# Fitting a nanobody to the helical face of a DUF6438 protein

A phenylalanine sits amid small and branched hydrophobic side chains, with charged residues nearby, on a helical face of the target, a DUF6438 domain-containing protein from Bacteroidota. The binder is a 125-residue nanobody.

Target sequence: MGSEKAEVIFSVSTTPCFGNCPVYELSLYGDKLLTFEGKQNTNLEGKHEKRLSDEQFEALLGIIEAADWSQLKSSYTSDMTDLPTQNFSYTRNGISKQVSKYGSGPKELNSMSDTILKFAEEQVFKQ

Starting nanobody: QVQLQESGGGLVQAGGSLRLSCAASGHAFILYSIGWFRQAPGKEREFVGAIANFGGSTSYADSVKDRFTISRDNAKNTVYLEMNNLKPEDTAVYYCAARASTLTSETGPSSYKYWGQGTQVTVSS

Co-folded model of the target and the binder:
């Protein structure tokens, strides 16, 4: 019997910068699966996956959905060089949005990736 | 479901100090911003202060600024409210509350999802 795979409802990926910016990919699936790949300058390196508890899933969605994805721009840019790019994807509640943030953007996005990274490294995948 | 439990309340003379604790259950504490609220008899529940989940930034109501300090210990899943130079008007039931949000600027109680049962602070003159 075939089944539909859970879809990715949120992802963030980052690129290198000049300095020690963390480089990683993270995806959250509708069935509460969290996947993470730490590539550079992350405390947790390599590929990891874990199904979140209901509490963790709802808390993480709260962080993600603090942004009003339907109102975000597709791109936020800066004249500064050597900054990382953060690529966000959100698909839920009838909204499908991709946002590329180079440097600063809305307050909700500026700390989102760092908060989620800390949660993944220190609370979900902590060994 | 996170559960919150306040402790450390009691009776204190004006000018005195108390330290309240808010212990949180669960496995997502790093994602929670924690607010402190208080409610005196016959009054609406009012914002006292909050501490962010990331970066540890704090905000305070004007009435308690410079007298109250909020801190958190993520290893112990606990937030503290240190109250100094207490005044009779600080008498209230104090509540901690949690939300999974990076914002601390909202001061309304409706923005918080999880609440403790409260602890009584009584400041005598």
């Amino acid at each position: 019997m075939g089944s539909e795979k859970a879809e990715v409802i949120f992802s963030v990926s980052t690129t290198p910068c000049f300095g020690n910016c963390p480089v990683y990919e993270l995806s959250l699936y509708g069935d509460k699966l969290l996947t993470f790949e730490g590539k550079q300058n992350t405390n947790l390196e390599g590929k990891h996956e874990k199904r979140l508890s209901d509490e963790q899933f709802e808390a993480l969605l709260g962080i993600i959905e603090a942004a009003d994805w339907s109102q975000l721009k597709s791109s936020y840019t800066s004249d500064m060089t050597d900054l990382p790019t953060q690529n966000f994807s959100y698909t839920r509640n009838g909204i499908s949005k991709q946002v590329s943030k180079y440097g600063s953007g809305p307050k909700e996005l500026n700390s989102m990736s760092d908060t989620i990274l800390k949660f993944a490294e220190e609370q979900v995948f902590k060994q | 479901q996170v559960q919150l439990q306040e402790s450390g309340g009691g009776l204190v003379q004006a000018g005195g100090s108390l330290r309240l604790s808010c212990a949180a259950s669960g496995h997502a504490f790093i994602l929670y911003s924690i607010g402190w609220f208080r409610q005196a008899p016959g009054k609406e529940r009012e914002f006292v202060g909050a501490i962010a989940n990331f970066g540890g930034s704090t905000s305070y109501a004007d009435s308690v600024k410079d007298r109250f300090t909020i801190s958190r210990d993520n290893a112990k899943n606990t937030v503290y409210l240190e109250m100094n130079n207490l005044k009779p008007e600080d008498t209230a039931v104090y509540y901690c509350a949690a939300r999974a949000s990076t914002l601390t600027s909202e001061t309304g109680p409706s923005s918080y999802k999880y609440w403790g049962q409260g602890t009584q602070v009584t400041v005598s003159s």

Every structure and binding outcome here comes from prediction, and none from measurement. Numbering runs sequentially along each chain rather than following an antibody scheme, and residues are the binder's unless marked as the target's. Each mutant is compared with the reference, the best design so far.

## The CDR1 loop and its neighbours

Q: Is the interaction likely to be reinforced by serine in place of Gly26, valine in place of Ile30 and glutamate in place of Leu31?

A: No, it is likely to be badly undermined. Leu31 rests against target Ala59, Leu60, Ile63 and Phe119, a greasy patch that probably rejects a charge. The mutant docks differently: Glu31 hydrogen-bonds to target Ser104, and Val30 loses Ile30's contacts around target Phe119.

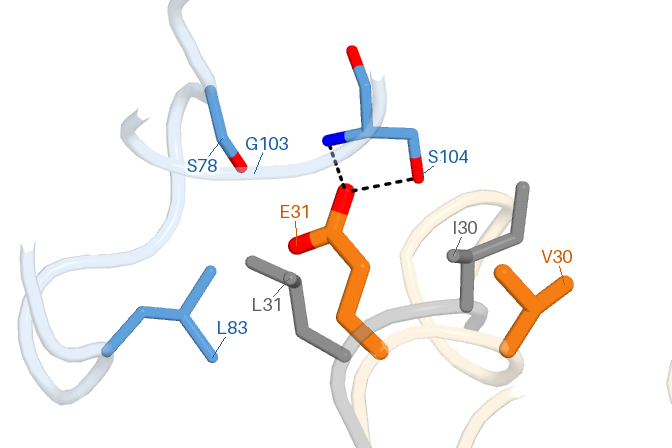
Glutamate in place of Leu31 and valine in place of Ile30 appear near target Leu83 and Ser104, with the old binder laid onto the new pose (old side chains gray, new orange, target blue). Here and below, any dashes link polar atoms that lie close in one sampled model; the text follows the consensus of the predictions, so the two can differ.

Q: Does a mutant with asparagine in place of Gly26, glutamine in place of Phe54 and asparagine in place of Thr102 gain or lose affinity?

A: It loses predicted affinity. All the new amides form hydrogen bonds, reaching target Glu55, Ser111 and Thr115. But position 54 stops touching target Asp114 and Lys118, and position 102 leaves target Ile63. Hydrogen bonds compete with water and may not repay the lost packing.

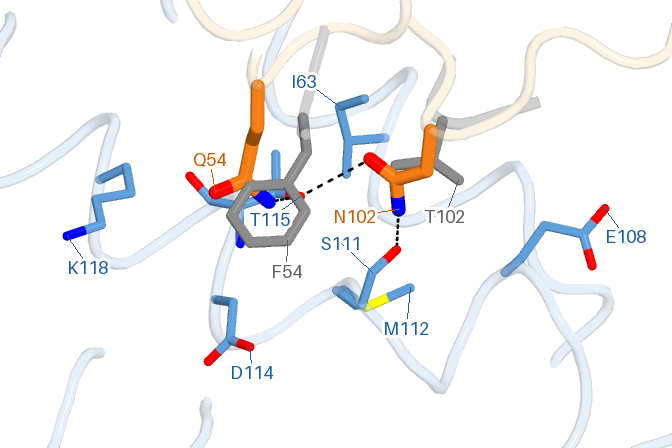
Glutamine in place of Phe54 and asparagine in place of Thr102 appear with target Ile63, Ser111 and Thr115.

Q: What happens to binding when the nanobody carries asparagine in place of His27 and glutamine in place of Ile30?

A: Binding probably deteriorates sharply. His27 lies against target Gln56, and Ile30 against target Lys118, Phe119, Glu122 and Gln123. Polar amides may cover these surfaces poorly, but the mutant has no reliable pose to show it.

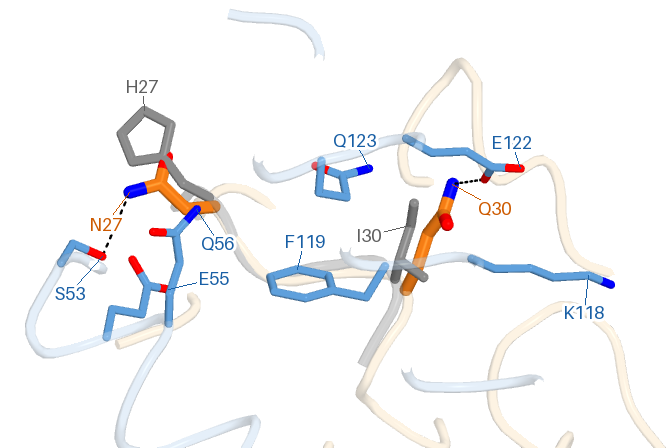
Glutamine in place of Ile30 and asparagine in place of His27 appear with target Gln56 and Phe119.

## CDR2 and the loops around it

Q: Are tyrosine in place of Phe54, aspartate in place of Ser57 and lysine in place of the binder's Ser111 likely to reinforce the interaction?

A: Yes, it is likely reinforced, and this mutant becomes the reference. Tyr54 keeps a ring against target Asp114 and Lys118, while positions 57 and 111 make no lasting contact before or after. Elsewhere, Val2 now meets target Glu55 and Leu103 meets target Lys107. These may help, but no single swap earns the credit.

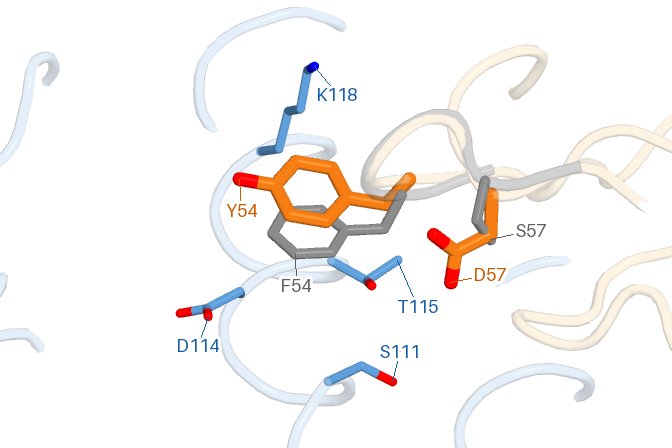
Tyrosine in place of Phe54 and aspartate in place of Ser57 appear with target Asp114 and Lys118.

Q: Is affinity gained or lost with glycine in place of Ala28, glutamine in place of Tyr54 and leucine in place of Ala100?

A: A large loss is predicted, with no dependable pose. Glycine removes Ala28's methyl group near target Glu55 and Gln56, and glutamine removes the ring beside target Lys118. Leucine may also crowd target Ala59 and Ile63, where Ala100 fits.

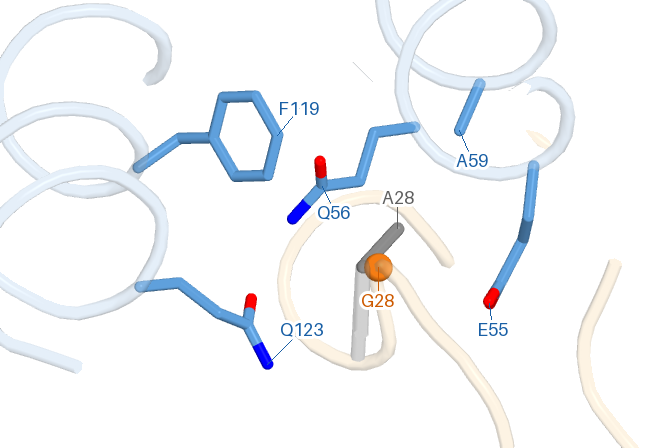
Glycine in place of Ala28 is laid onto the reference pose near target Glu55 and Gln56.

Q: What happens to binding with tyrosine in place of Ile30 and arginine in place of Lys113?

A: It probably becomes much weaker, and the pose is uncertain. Arginine could in principle keep Lys113's salt bridge to target Glu58, so the bulky ring near target Phe119 is the likelier, though unproven, cause.

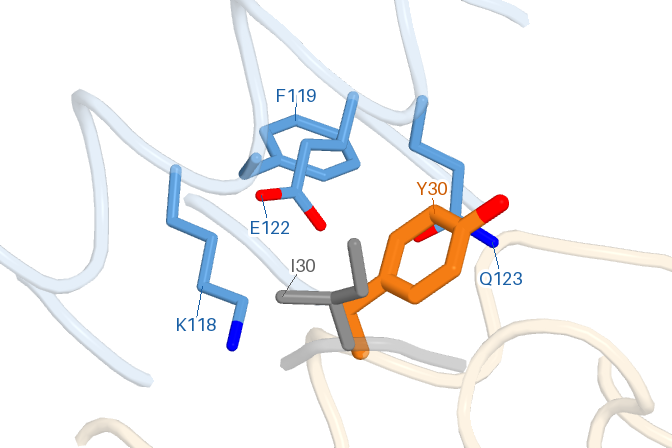
Tyrosine in place of Ile30 is laid onto the reference pose near target Lys118 and Phe119.

Q: Is the interaction likely to be reinforced by phenylalanine in place of Tyr54, asparagine in place of Ala100 and aspartate in place of Lys111?

A: No, it is likely to be severely undermined, and no convincing complex emerges. Phe54 already fits in the starting design, so suspicion falls on the polar amide facing target Ala59 and Ile63, or on the charge reversal, although Lys111 has no stable partner.

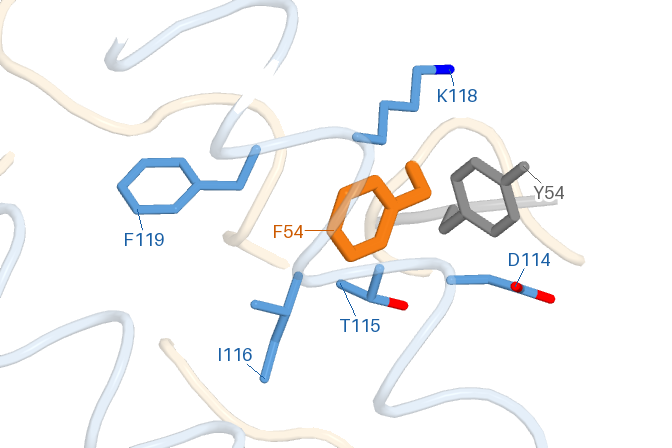
Phenylalanine in place of Tyr54 is laid onto the reference pose near target Asp114 and Lys118.

Q: Does a mutant with phenylalanine in place of Leu31 and leucine in place of Ala100 gain or lose affinity?

A: It is predicted to lose a great deal, and cannot be placed reliably. Both original residues touch target Ala59 and Ile63. Their replacements stay hydrophobic but are larger, and may overfill the shared space.

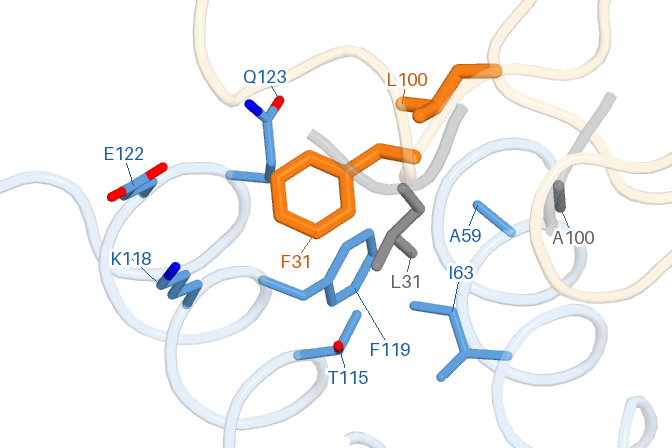
Phenylalanine in place of Leu31 and leucine in place of Ala100 appear with target Ala59, Ile63 and Phe119.

Q: What happens to binding when the nanobody carries phenylalanine in place of Tyr54 and aspartate in place of Gly56?

A: Binding probably improves, making this the reference, with Asp57 and Lys111 retained. Phe54 covers target Thr115 as well as Asp114 and Lys118, and Asn53 gains a hydrogen bond to that threonine. This may outweigh Ala28 parting from target Glu55 and Ile30 from target Glu122. Asp56 has no persistent contact to explain any contribution of its own.

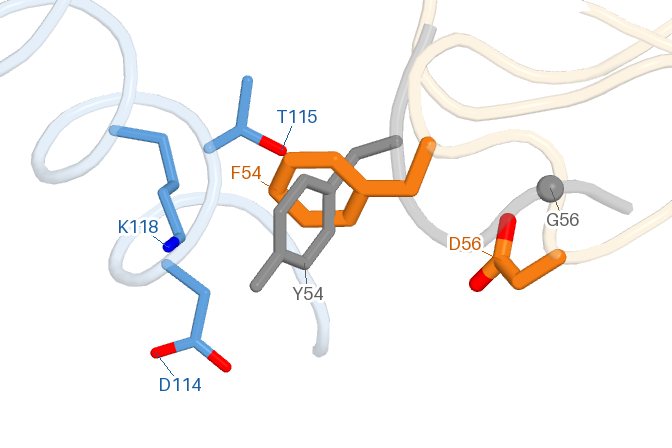
Phenylalanine in place of Tyr54 and aspartate in place of Gly56 appear with target Asp114, Thr115 and Lys118.

## The patch around target Phe119

Q: Are proline in place of Ile30, arginine in place of Tyr32 and threonine in place of Phe54 likely to reinforce the interaction?

A: No, they likely undermine it greatly, leaving no trustworthy pose. Proline may distort the backbone that hydrogen-bonds to target Gln123. Also gone are Tyr32, which bonds to target Glu55 and touches target Ala59, and the ring at 54.

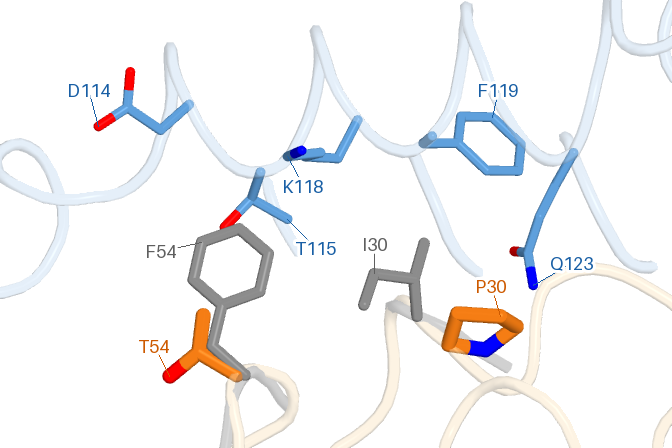
Proline in place of Ile30 and threonine in place of Phe54 are laid onto the reference pose near target Lys118 and Phe119.

Q: Is affinity gained or lost with aspartate in place of Gly26 and valine in place of both Leu31 and Phe54?

A: Predicted affinity falls steeply, and the docking is unresolved. Valine may be too short to reach target Leu60 and Phe119 from position 31, or target Lys118 from 54. Asp26 could also repel target Glu55, which Gly26 only grazes.

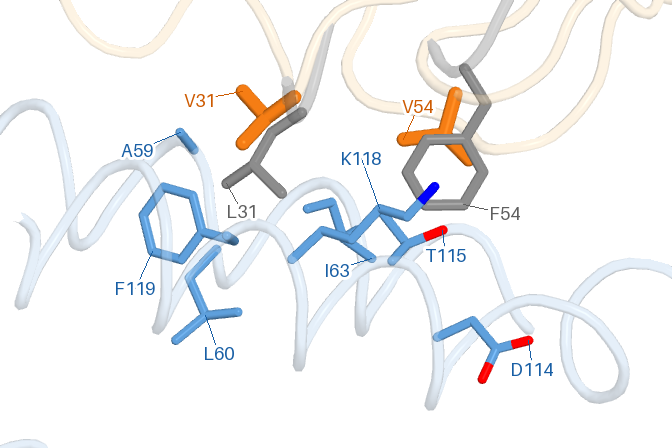
Valines in place of Leu31 and Phe54 appear with target Leu60, Lys118 and Phe119.

Q: What happens to binding with tyrosine in place of Phe29, phenylalanine in place of Leu31 and serine in place of Thr102?

A: It probably deteriorates greatly, with no clear pose. Phe31 may again crowd the patch. Thr102 touches target Ile63 and Thr115 and hydrogen-bonds to target Ser111; serine keeps its hydroxyl but lacks its methyl. Phe29 bonds to target Gln123 through the backbone, which says little about tyrosine's effect.

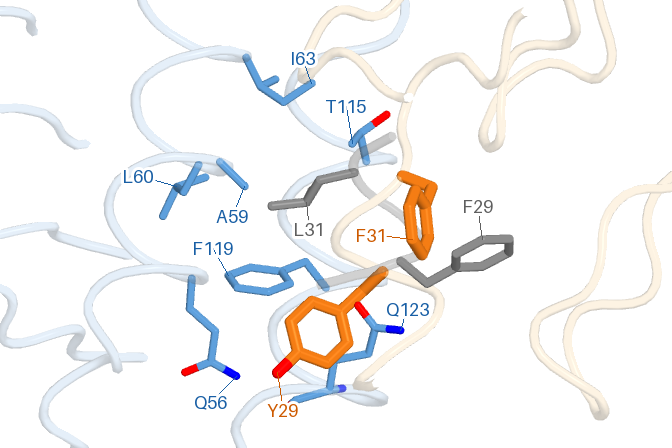
Phenylalanine in place of Leu31 and tyrosine in place of Phe29 are laid onto the reference pose near target Phe119 and Gln123.

Q: Is the interaction likely to be reinforced by histidine in place of Ile30 and serine in place of Asn53?

A: No, it is likely much weakened, and its geometry is uncertain. Flat, polar histidine may fit target Phe119 less well than isoleucine, and serine may fall short of Asn53's hydrogen bond to target Thr115.

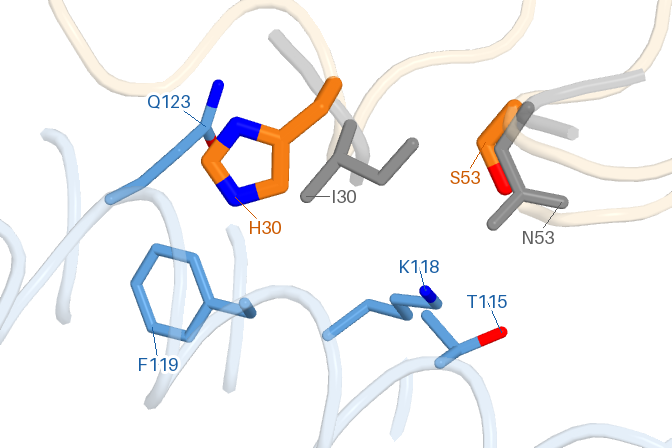
Histidine in place of Ile30 and serine in place of Asn53 are laid onto the reference pose near target Thr115 and Phe119.

## CDR3 and the polar rim

Q: Does a mutant with tyrosine in place of Asn53 and asparagine in place of Lys113 gain or lose affinity?

A: It is expected to lose heavily. Tyr53 trades the hydrogen bond to target Thr115 for contact with target Lys118, which Phe54 no longer touches. Neutral Asn113 gives up the salt bridge to target Glu58, and Tyr32 loses its bond to target Glu55. The new packing apparently cannot compensate.

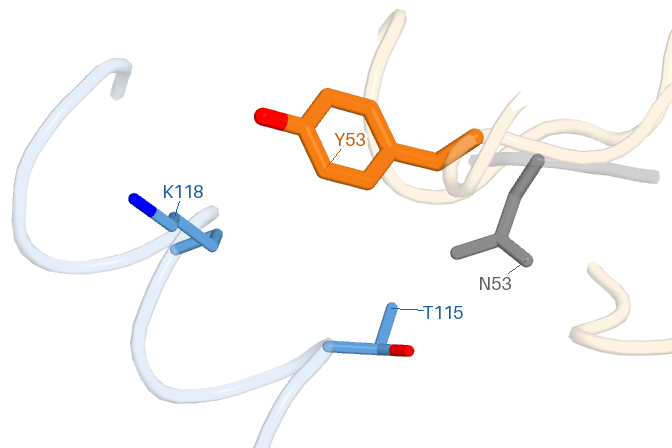
Tyrosine in place of Asn53 appears with target Thr115 and Lys118.

Q: What happens to binding with valine in place of Ala28, phenylalanine in place of Leu31 and leucine in place of Ser101?

A: It probably worsens drastically, and no credible pose remains. Every swap adds bulk: at 28 beside target Gln56, at 31 in the patch, and at 101, where serine only brushes target Ile63. Crowding is a plausible cause.

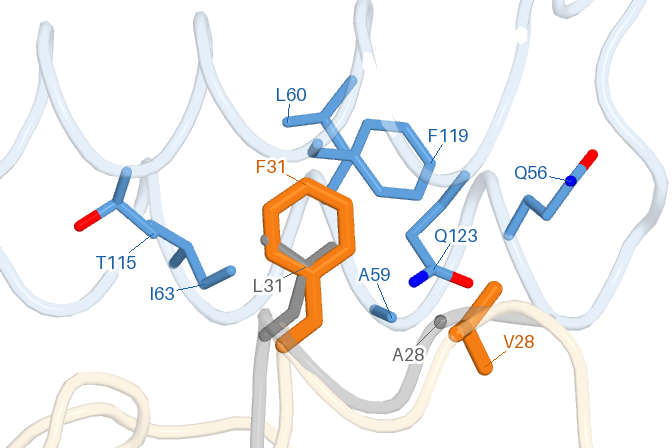
Phenylalanine in place of Leu31 and valine in place of Ala28 appear with target Gln56, Ile63 and Phe119.

Q: Are leucine in place of Ala28 and threonine in place of both Ala100 and Ser105 likely to reinforce the interaction?

A: No, they likely undermine it severely. Leu28 adds contacts with target Glu55, Phe119 and Gln123, and Gln1 gains a backbone hydrogen bond to target Glu55. Yet His27 loses its backbone bonds to target Glu55 and Gln56, and Val2 loses its contact, suggesting that leucine props the loop away. Thr100 keeps alanine's partners, while position 105 stays unengaged.

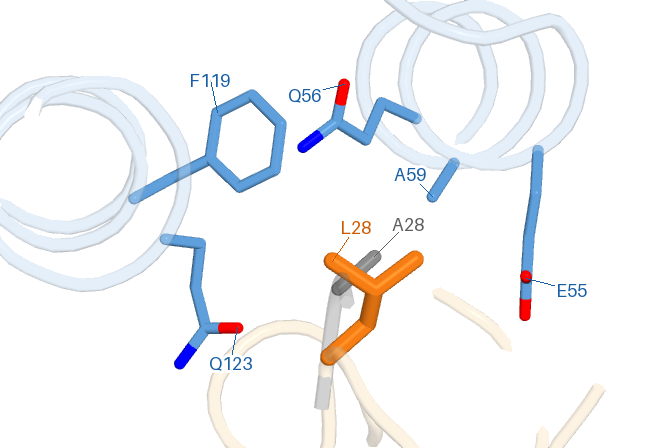
Leucine in place of Ala28 appears with target Glu55, Gln56, Phe119 and Gln123.

Q: Is affinity gained or lost with serine in place of Ala28, proline in place of Leu103 and phenylalanine in place of Tyr114?

A: A large loss is computed, without a dependable pose. Proline removes the leucine resting on target Lys107 and may bend CDR3, while serine adds polarity beside target Gln56. Tyr114 only skims target Glu58, but the contacts cannot assign the blame.

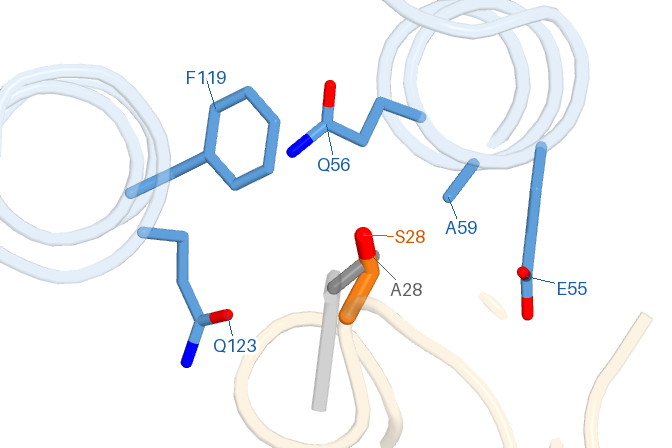
Serine in place of Ala28 is laid onto the reference pose near target Glu55 and Gln56.

## The whole interface

The best design has aspartate in place of both Gly56 and Ser57, and lysine in place of Ser111. It is predicted to bind far better than the start, with a confidently modelled interface. None of these residues steadily touches the target, so their own contacts do not explain the gain.

Final nanobody: QVQLQESGGGLVQAGGSLRLSCAASGHAFILYSIGWFRQAPGKEREFVGAIANFGDDTSYADSVKDRFTISRDNAKNTVYLEMNNLKPEDTAVYYCAARASTLTSETGPSKYKYWGQGTQVTVSS

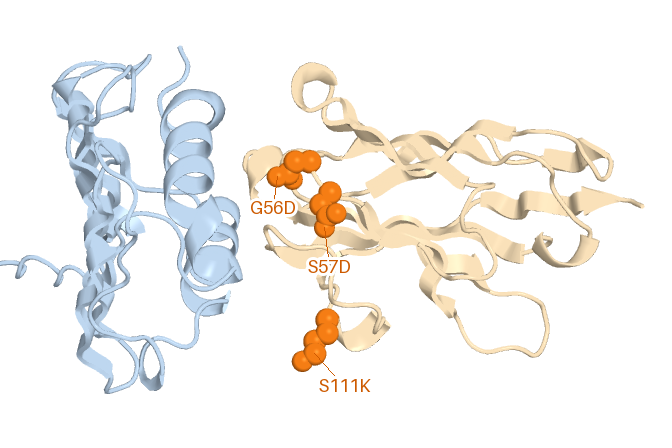
The final complex shows the target in pale blue and the binder in pale orange, with side chains that differ from the start as orange spheres.

The predictions favor medium-sized aliphatic side chains around target Phe119, namely Ile30 and Leu31, flanked by small Ala28 and Ala100. They favor an aromatic ring at 54 against target Asp114 and Lys118, Thr102 beside target Ile63 and Ser111, and Leu103 on target Lys107.

Around this core, they favor keeping the polar links: His27's backbone to target Glu55 and Gln56, Tyr32 to target Glu55, Asn53 to target Thr115, and Lys113 to target Glu58.

They disfavor charge, polarity or a change of size at 30 and 31, extra bulk at 28 and 100, and removal of the ring at 54. Because the swaps come in groups, each preference is an inference, but both predicted gains preserve the hydrophobic core while adding charged residues outside the direct contacts.